# Side-chain swaps in a minibinder against FliJ

A tyrosine stood out on one helix of the flagellar protein FliJ, with both helices of a 71-residue minibinder gathered around it. Hydrophobic side chains flanked it, and charged ones lay toward the far end of the site. All structures and binding effects described here came from prediction, and none from experiment.

Target sequence: MNTRTLNMIFKLKEWEEELEKQKFAKIMSDRRKIEMYMRELEERFSSGFSSCSFFTSEELTSIYNEIQYLIAQLMETEKILQKIDEELEKQRQAYEEAFKEKKKIEQLNDKLIGKIKNEREKLEEKIAADIFTSRIRSG

Starting binder: MSAAAADDSDDNEYIVYVLLRILRRLVQRYFRLLRRMRSGRPDDDDAAALARVARDIDEIQRSIDRRLAKL

Folding the sequences together gives this model.
């Protein structure tokens, strides 16, 4: 495999890694939005009681209904977040794998370049030695 | 209307108010446990604690339901 072909494969793997990185970043962004929503729900949940010492049964029922609604919303949002965390782990592994593949190709390319350089240097040394030997024999 | 005539109804409403405060605290603990489990590696102790808080929440909700039905 020549260096031009290996470099083209490296560019492909580099692009694939970047794509997986962008997918991971998108899911992280979605996760942050869901976390912000959960914090908003928790704030509504925490702010629901007045300092008033007495409540009517109507007021208590209303407070209880609001609490029950917020519990249901928090539970549903937790399910969504759990699903997002599963997708994040899957995407983290995909990004990690793409990075490893890119590094493998990079190392192969570096080795090939090193081999070509060494072969060139050995040839130059051989040519210089042949010229020296030819001069000694003619001279 | 006397303070004596209103006090049994006020006591029940006060007890429901206290139960609602307990419910709020239990739910906050429930979601704190969930957040801790998400950020780390959950273990059997975390799952057991979550299950206990869930049972306590259910029990408090049933107690509130019973008392509100009487009002």
């Amino acid at each position: 495999m020549n260096t031009r072909t290996l470099n083209m494969i490296f560019k492909l793997k580099e692009w694939e890694e970047e794509l997986e990185k962008q997918k991971f970043a998108k899911i992280m962004s979605d996760r942050r939005k869901i976390e912000m929503y959960m914090r908003e729900l928790e704030e509504r949940f925490s702010s629901g009681f007045s300092s008033c010492s007495f409540f009517t049964s109507e007021e208590l029922t209303s407070i209880y209904n609001e609490i029950q609604y917020l519990i249901a919303q928090l539970m549903e949002t937790e399910k969504i977040l759990q699903k997002i965390d599963e997708e994040l782990e899957k995407q983290r592994q995909a990004y990690e794998e793409a990075f490893k593949e890119k590094k493998k190709i990079e190392q192969l390319n570096d080795k090939l370049i090193g081999k070509i350089k060494n072969e060139r240097e050995k040839l130059e040394e051989k040519i210089a030695a042949d010229i020296f030997t030819s001069r000694i024999r003619s001279g | 209307m006397s303070a004596a005539a209103a006090d049994d109804s006020d006591d029940n409403e006060y007890i429901v108010y206290v139960l609602l405060r307990i419910l709020r605290r239990l739910v906050q603990r429930y979601f704190r446990l969930l957040r801790r489990m998400r950020s780390g590696r959950p273990d059997d102790d975390d799952a057991a604690a979550l299950a206990r808080v869930a049972r306590d929440i259910d029990e408090i909700q049933r107690s509130i339901d019973r008392r509100l039905a009487k009002l």

A script chose the swaps, always in the binder and always on the running best. Binder positions 10 to 38 lay in the first helix, and 57 to 68 in the second.

## Step 1: Glu13→Phe/Phe31→Tyr

Glu13 touched target Leu60 and hydrogen-bonded to the Ser57 backbone, while Phe31 met target Met38, Leu74 and Met75. Engineered into the starting design, the pair loosened predicted binding and was dropped. Phe13 lost the hydrogen bond, and Tyr31 traded target Met75 for Glu42. A hydroxyl may have suited that largely hydrophobic patch poorly.

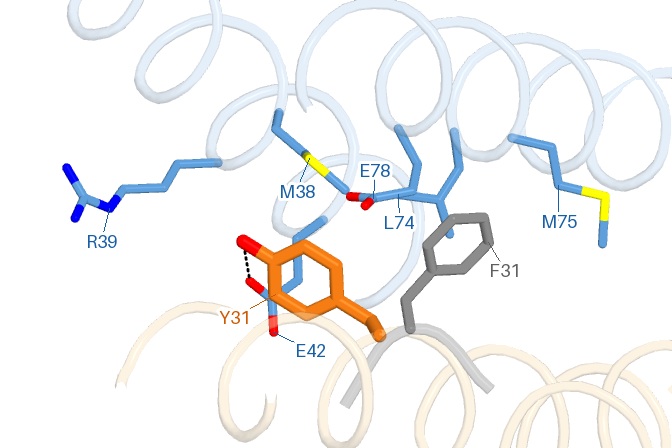
Phe31→Tyr near target Met38, Glu42, Leu74 and Met75, with the old side chain gray, the new one orange and target residues blue. In every panel, a dashed line is a polar contact in that particular model; the discussion ignores those that don't recur across predictions.

## Step 2: Glu13→Asp/Tyr17→Arg/Arg35→Tyr/Ile64→Arg

Glu13 sat by target Ser57 and Leu60, and Tyr17 covered Phe49, Phe55 and Leu60. Arg35 paired with target Glu42, and Ile64 rested on target Tyr64. For predicted binding, the set was severely detrimental. No reliable complex emerged, though two new charges at hydrophobic contacts were plausible culprits.

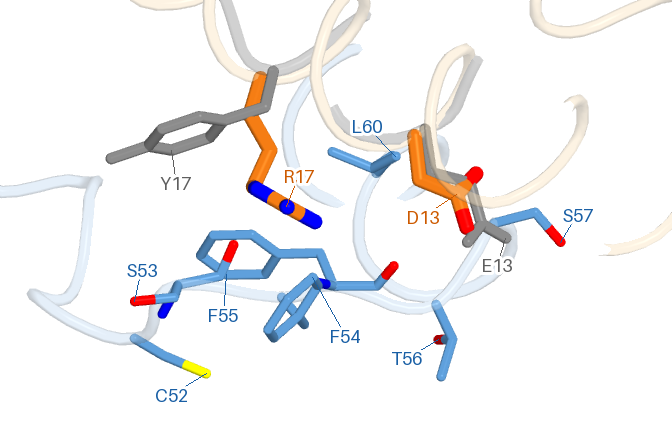
Tyr17→Arg/Glu13→Asp, overlaid on the earlier design's pose, near target Phe55, Ser57 and Leu60.

## Step 3: Glu13→Gln/Val27→Ile

Glu13 held its backbone bond to target Ser57, and Val27 lay against target Phe45 and Ile71. Computed binding was essentially unaltered, so the starting design stayed. Ile27 kept both partners, while Gln13 touched only target Leu60, suggesting that the hydrogen bond was dispensable.

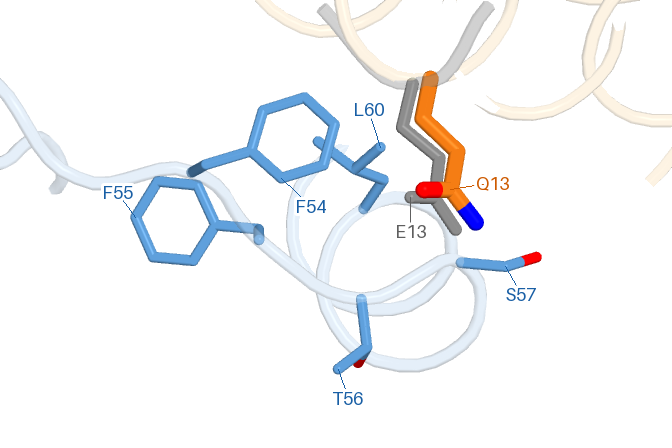
Glu13→Gln beside target Ser57 and Leu60.

## Step 4: Asp65→Leu/Leu68→Ile

Both residues leaned on target Tyr64, Asp65 adding a hydrogen bond. With these swaps, the model expected the target to be held about equally tightly, and neither was kept. Leu65 only grazed the ring, while Ile68 stayed against it. New hydrogen bonds from binder Glu13 and Gln61 may have offset the losses.

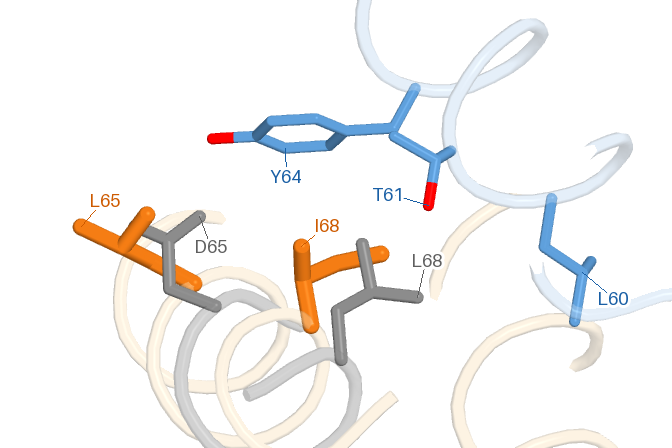
Leu68→Ile/Asp65→Leu near target Leu60, Thr61 and Tyr64.

## Step 5: Tyr17→Phe/Arg21→Leu/Leu23→Lys/Ile64→Val

Tyr17 and Arg21 shared target Phe49, while Leu23 and Ile64 shared target Tyr64, with Leu23 also reaching Ile67. If these swaps were made, the model indicated, binding would be badly compromised. The binder could not be placed with confidence. Lys23 may have put a charge into hydrophobic packing, but no swap was isolated.

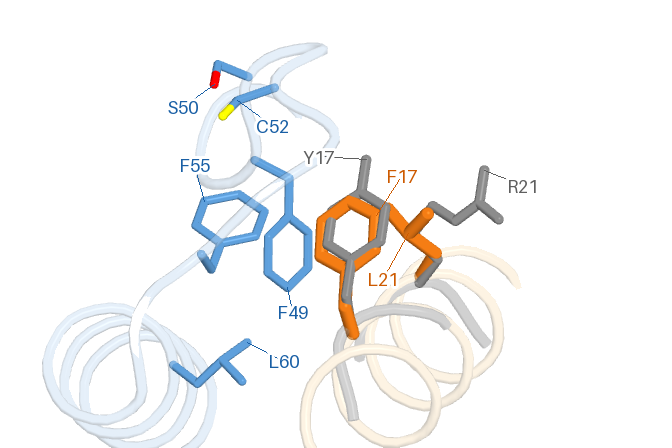
Tyr17→Phe/Arg21→Leu near target Phe49, Phe55 and Leu60.

## Step 6: Leu20→Glu/Leu23→Tyr

Leu20 nestled among target Phe49, Ile63 and Tyr64, and Leu23 against Tyr64 and Ile67. Introduced together, the swaps greatly loosened predicted binding, leaving no trustworthy pose. Burying a carboxylate is costly, and the larger ring may also have crowded the interface.

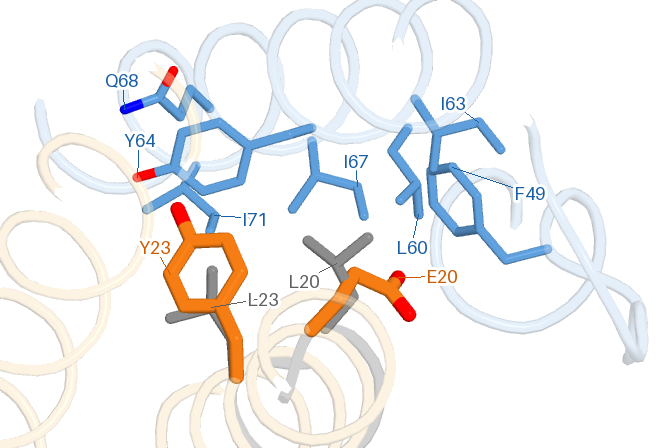
Leu23→Tyr/Leu20→Glu among target Phe49, Ile63, Tyr64 and Ile67.

## Step 7: Gln28→Leu/Arg38→Lys

Gln28 touched target Phe45 and hydrogen-bonded to Ser46. Arg38 paired with target Glu78 and brushed Leu81, close to the like-charged Arg31. As far as predicted binding went, the pair was beneficial, and it became the running best. Leu28 lay against target Phe45 and Ser46, while Lys38 moved its salt bridge to Asp85, still near Arg31. Either a more hydrophobic cover for the ring or the new pairing could have helped.

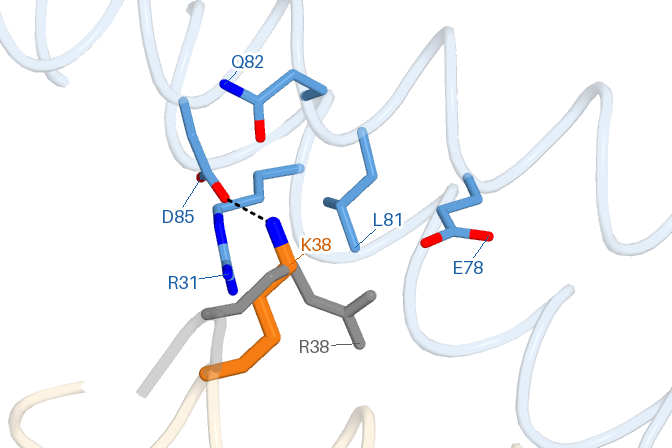
Arg38→Lys near target Arg31, Glu78, Leu81 and Asp85.

## Step 8: Tyr17→Phe/Leu23→Phe/Leu28→Lys/Leu68→Tyr

Tyr17 now touched target Phe49, and Leu23 spanned Tyr64, Ile67 and Ile71. Leu28 covered target Phe45 and Ser46, and Leu68 met Tyr64. Computed binding was far weaker. Phe17 shifted to target Phe55 and Leu60, Phe23 kept its partners, and Tyr68 gained backbone hydrogen bonds. However, Lys28 scarcely reached the target, and binder Tyr30 lost Leu74, Met75 and Glu78, which may have outweighed those gains.

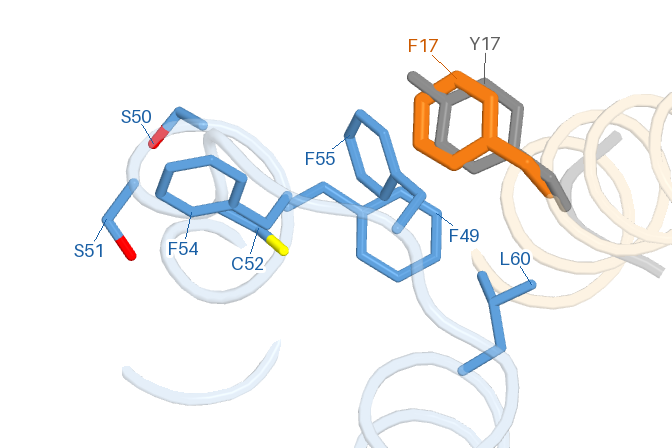
Tyr17→Phe near target Phe49, Phe55 and Leu60.

## Step 9: Glu13→Arg/Val18→Ile

Glu13 contacted target Ser57 and Leu60, whereas Val18 had no lasting partner. The variant was expected to hold the target about equally tightly and was set aside. Arg13 lay along target Thr56 and Leu60, and Ile18 remained unengaged. This edge apparently tolerated either charge.

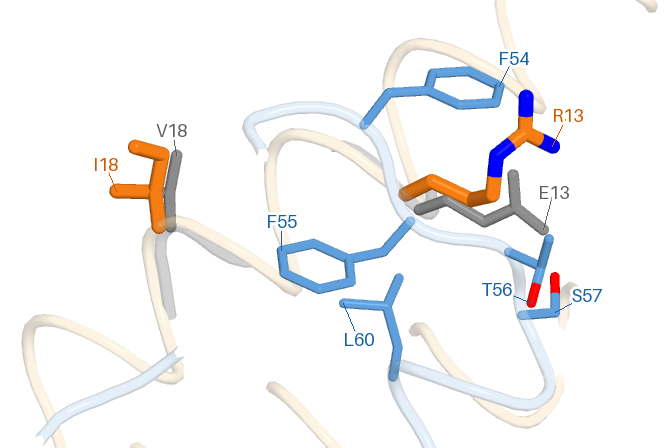
Glu13→Arg/Val18→Ile, shown with target Thr56, Ser57 and Leu60.

## Step 10: Arg24→Ile/Leu34→His

Arg24 hydrogen-bonded to the backbone of target Phe45 and Ser46 and lay along the loop at Phe49. Leu34 touched target Glu78. With both replaced, binding would probably be compromised, according to the model. Ile24 met target Phe45, Phe49 and Ile67 but could not donate side-chain hydrogen bonds. His34 bonded to target Glu78, seemingly too little compensation.

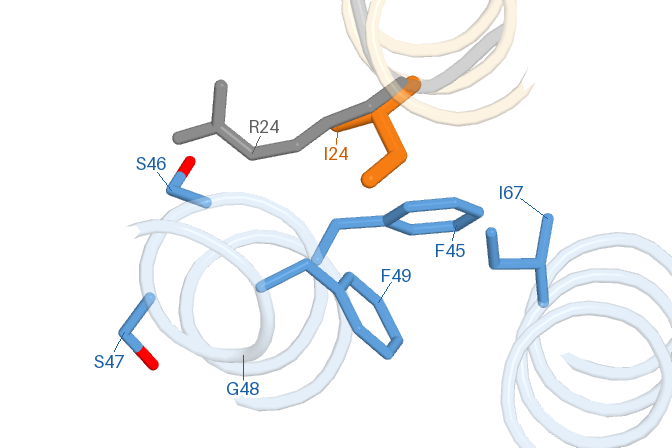
Arg24→Ile near target Phe45, Ser46, Phe49 and Ile67.

## Step 11: Phe31→Tyr/Leu34→Phe/Ile64→Gln/Asp65→Val

Phe31 sat among target Met38, Leu41, Glu42, Phe45 and Leu74, and Leu34 touched Glu78. Ile64 and Asp65 both met target Tyr64. Built into the running best, the swaps loosened predicted binding. Tyr31 lost target Glu42 and Phe45 while reaching Leu70, and Phe34 added Met38 and Leu81. Gln64, Val65 and binder Leu23 all let go of target Tyr64, a likely cost.

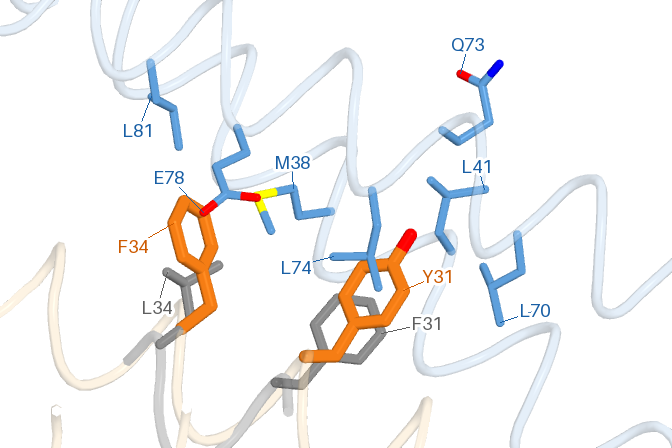
Phe31→Tyr/Leu34→Phe near target Met38, Leu41, Leu74 and Glu78.

## Step 12: Val27→Gly/Phe31→Leu/Arg32→Gln/Arg35→Met

Val27 touched target Phe45 and Ile71, and Phe31 occupied the pocket between Met38, Phe45 and Leu74. Arg32 had no steady partner, and Arg35 paired with target Glu42. For predicted binding, the set was beneficial, and it became the running best. Gly27 made little contact, and Leu31 kept all the ring's partners. Gln32 hydrogen-bonded to target Glu42, and Met35 lay across Met38 and Glu42. Smaller side chains may have let the helix settle, since binder Leu20 also gained target Leu60 and Ile67.

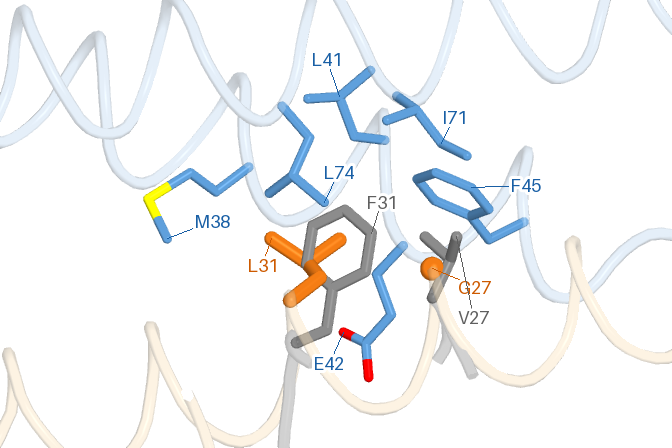
Phe31→Leu/Val27→Gly near target Met38, Phe45, Ile71 and Leu74.

## Step 13: Leu23→Met/Leu34→Asn

Leu23 spanned target Tyr64, Ile67 and Ile71, and Leu34 touched Met38 and Glu78. Computed binding was weaker. Met23 kept the same partners, and Asn34 hydrogen-bonded to target Glu78. Both Asn34 and binder Leu31 lost target Met38, suggesting that covering it was worth more than the bond.

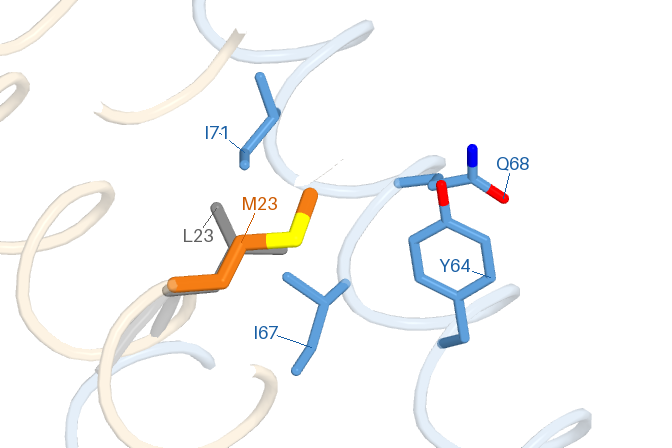
Leu23→Met against target Tyr64, Ile67 and Ile71.

## Step 14: Arg24→Asn/Leu31→Phe/Lys38→Arg/Leu71→Gln

Arg24 bonded to the target's Phe45 backbone, and Leu31 filled the pocket. Lys38 engaged target Arg31, Leu81, Gln82 and Asp85, while terminal Leu71 touched Ser57. Should these swaps be adopted, the model indicated, the target would be held more weakly. Asn24 lost the backbone bond, and Phe31 lost target Leu41 and Phe45. These losses perhaps outweighed Arg38's added salt bridge to target Glu35 and Gln71's bond to Ser57.

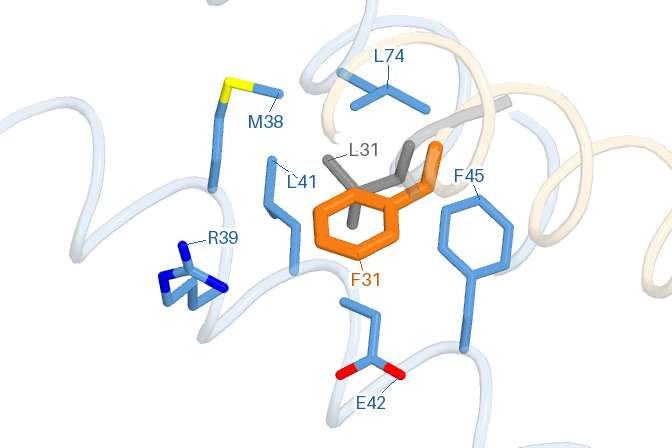
Leu31→Phe near target Met38, Leu41, Phe45 and Leu74.

## Step 15: Leu31→His/Ile57→Met

Leu31 contacted target Met38, Leu41, Glu42, Phe45 and Leu74, and Ile57 met target Ile71. If both were replaced, predicted binding would be compromised. Met57 kept its partner, while His31 bonded to target Glu42 but lost Leu41 and Phe45. A polar ring probably fitted this pocket less well than leucine.

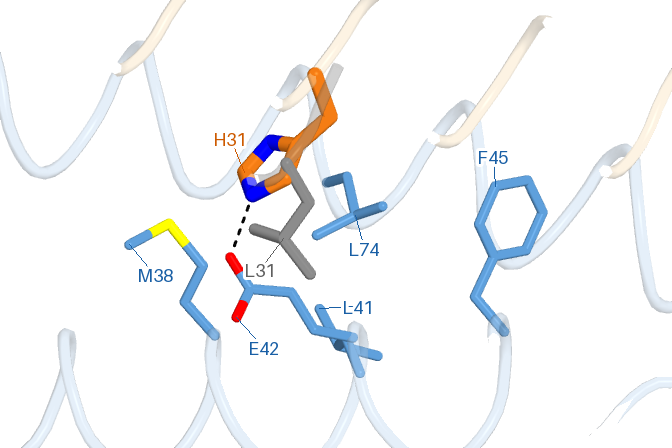
Leu31→His near target Leu41, Glu42, Phe45 and Leu74.

## Step 16: Asp10→Pro/Glu13→Arg/Gly27→Ala/Gln32→Arg

Asp10 had no steady partner, and Glu13 touched target Leu60. Gly27 grazed target Phe45 and Leu74, and Gln32 bonded to Glu42. Engineered into the running best, the set roughly preserved predicted binding and was not kept. Pro10 stayed unengaged, Arg13 bonded to the target's Phe55 backbone, Ala27 met Phe45 and Ile71, and Arg32 formed a salt bridge with Glu42. The contacts did not explain why these additions brought no gain.

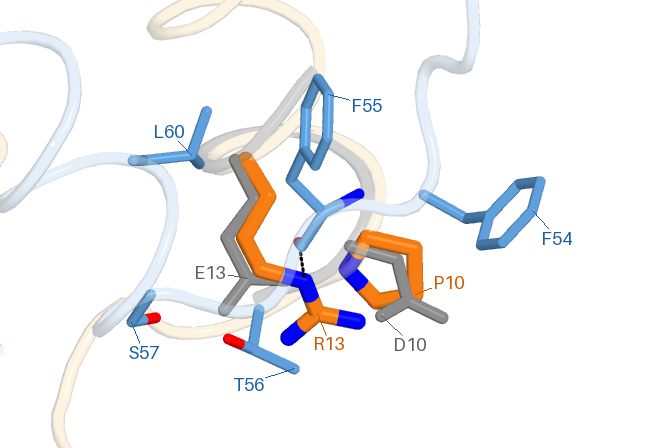
Glu13→Arg/Asp10→Pro, shown with target Phe55, Thr56 and Leu60.

## The resulting design

The overall best came from step 12 and carried Val27→Gly/Gln28→Leu/Phe31→Leu/Arg32→Gln/Arg35→Met/Arg38→Lys. It was predicted to bind more tightly than the start, with a confidently modelled interface.

Final binder: MSAAAADDSDDNEYIVYVLLRILRRLGLRYLQLLMRMKSGRPDDDDAAALARVARDIDEIQRSIDRRLAKL

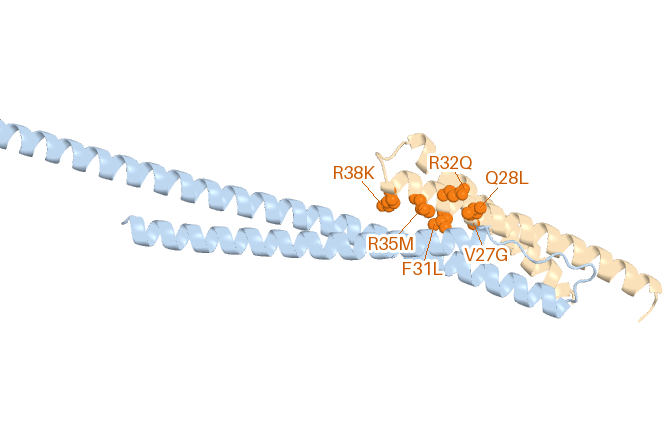
The whole final complex, with the target pale blue, the binder pale orange and side chains that differ from the start as orange spheres.

## What this target wants

The predictions favored a hydrophobic strip along the target's helices, although grouped swaps left individual credit uncertain. Binder Leu20, Leu23 and Ile64 surrounded target Tyr64, with Tyr17 covering Phe55 and Leu60. Leucine was preferred at binder positions 28, 31 and 34, over target Phe45, Leu74 and Met38, with Tyr30 and Met35 extending the cover.

Polar contacts were favored at the margins, where binder Arg24 reached the target's Phe45 backbone and Lys38 paired with Asp85. Binder positions 13, 27 and 32 accepted several side chains. The predictions argued against charges within the strip, rings in place of Leu31, and giving up hydrophobic packing for an extra hydrogen bond.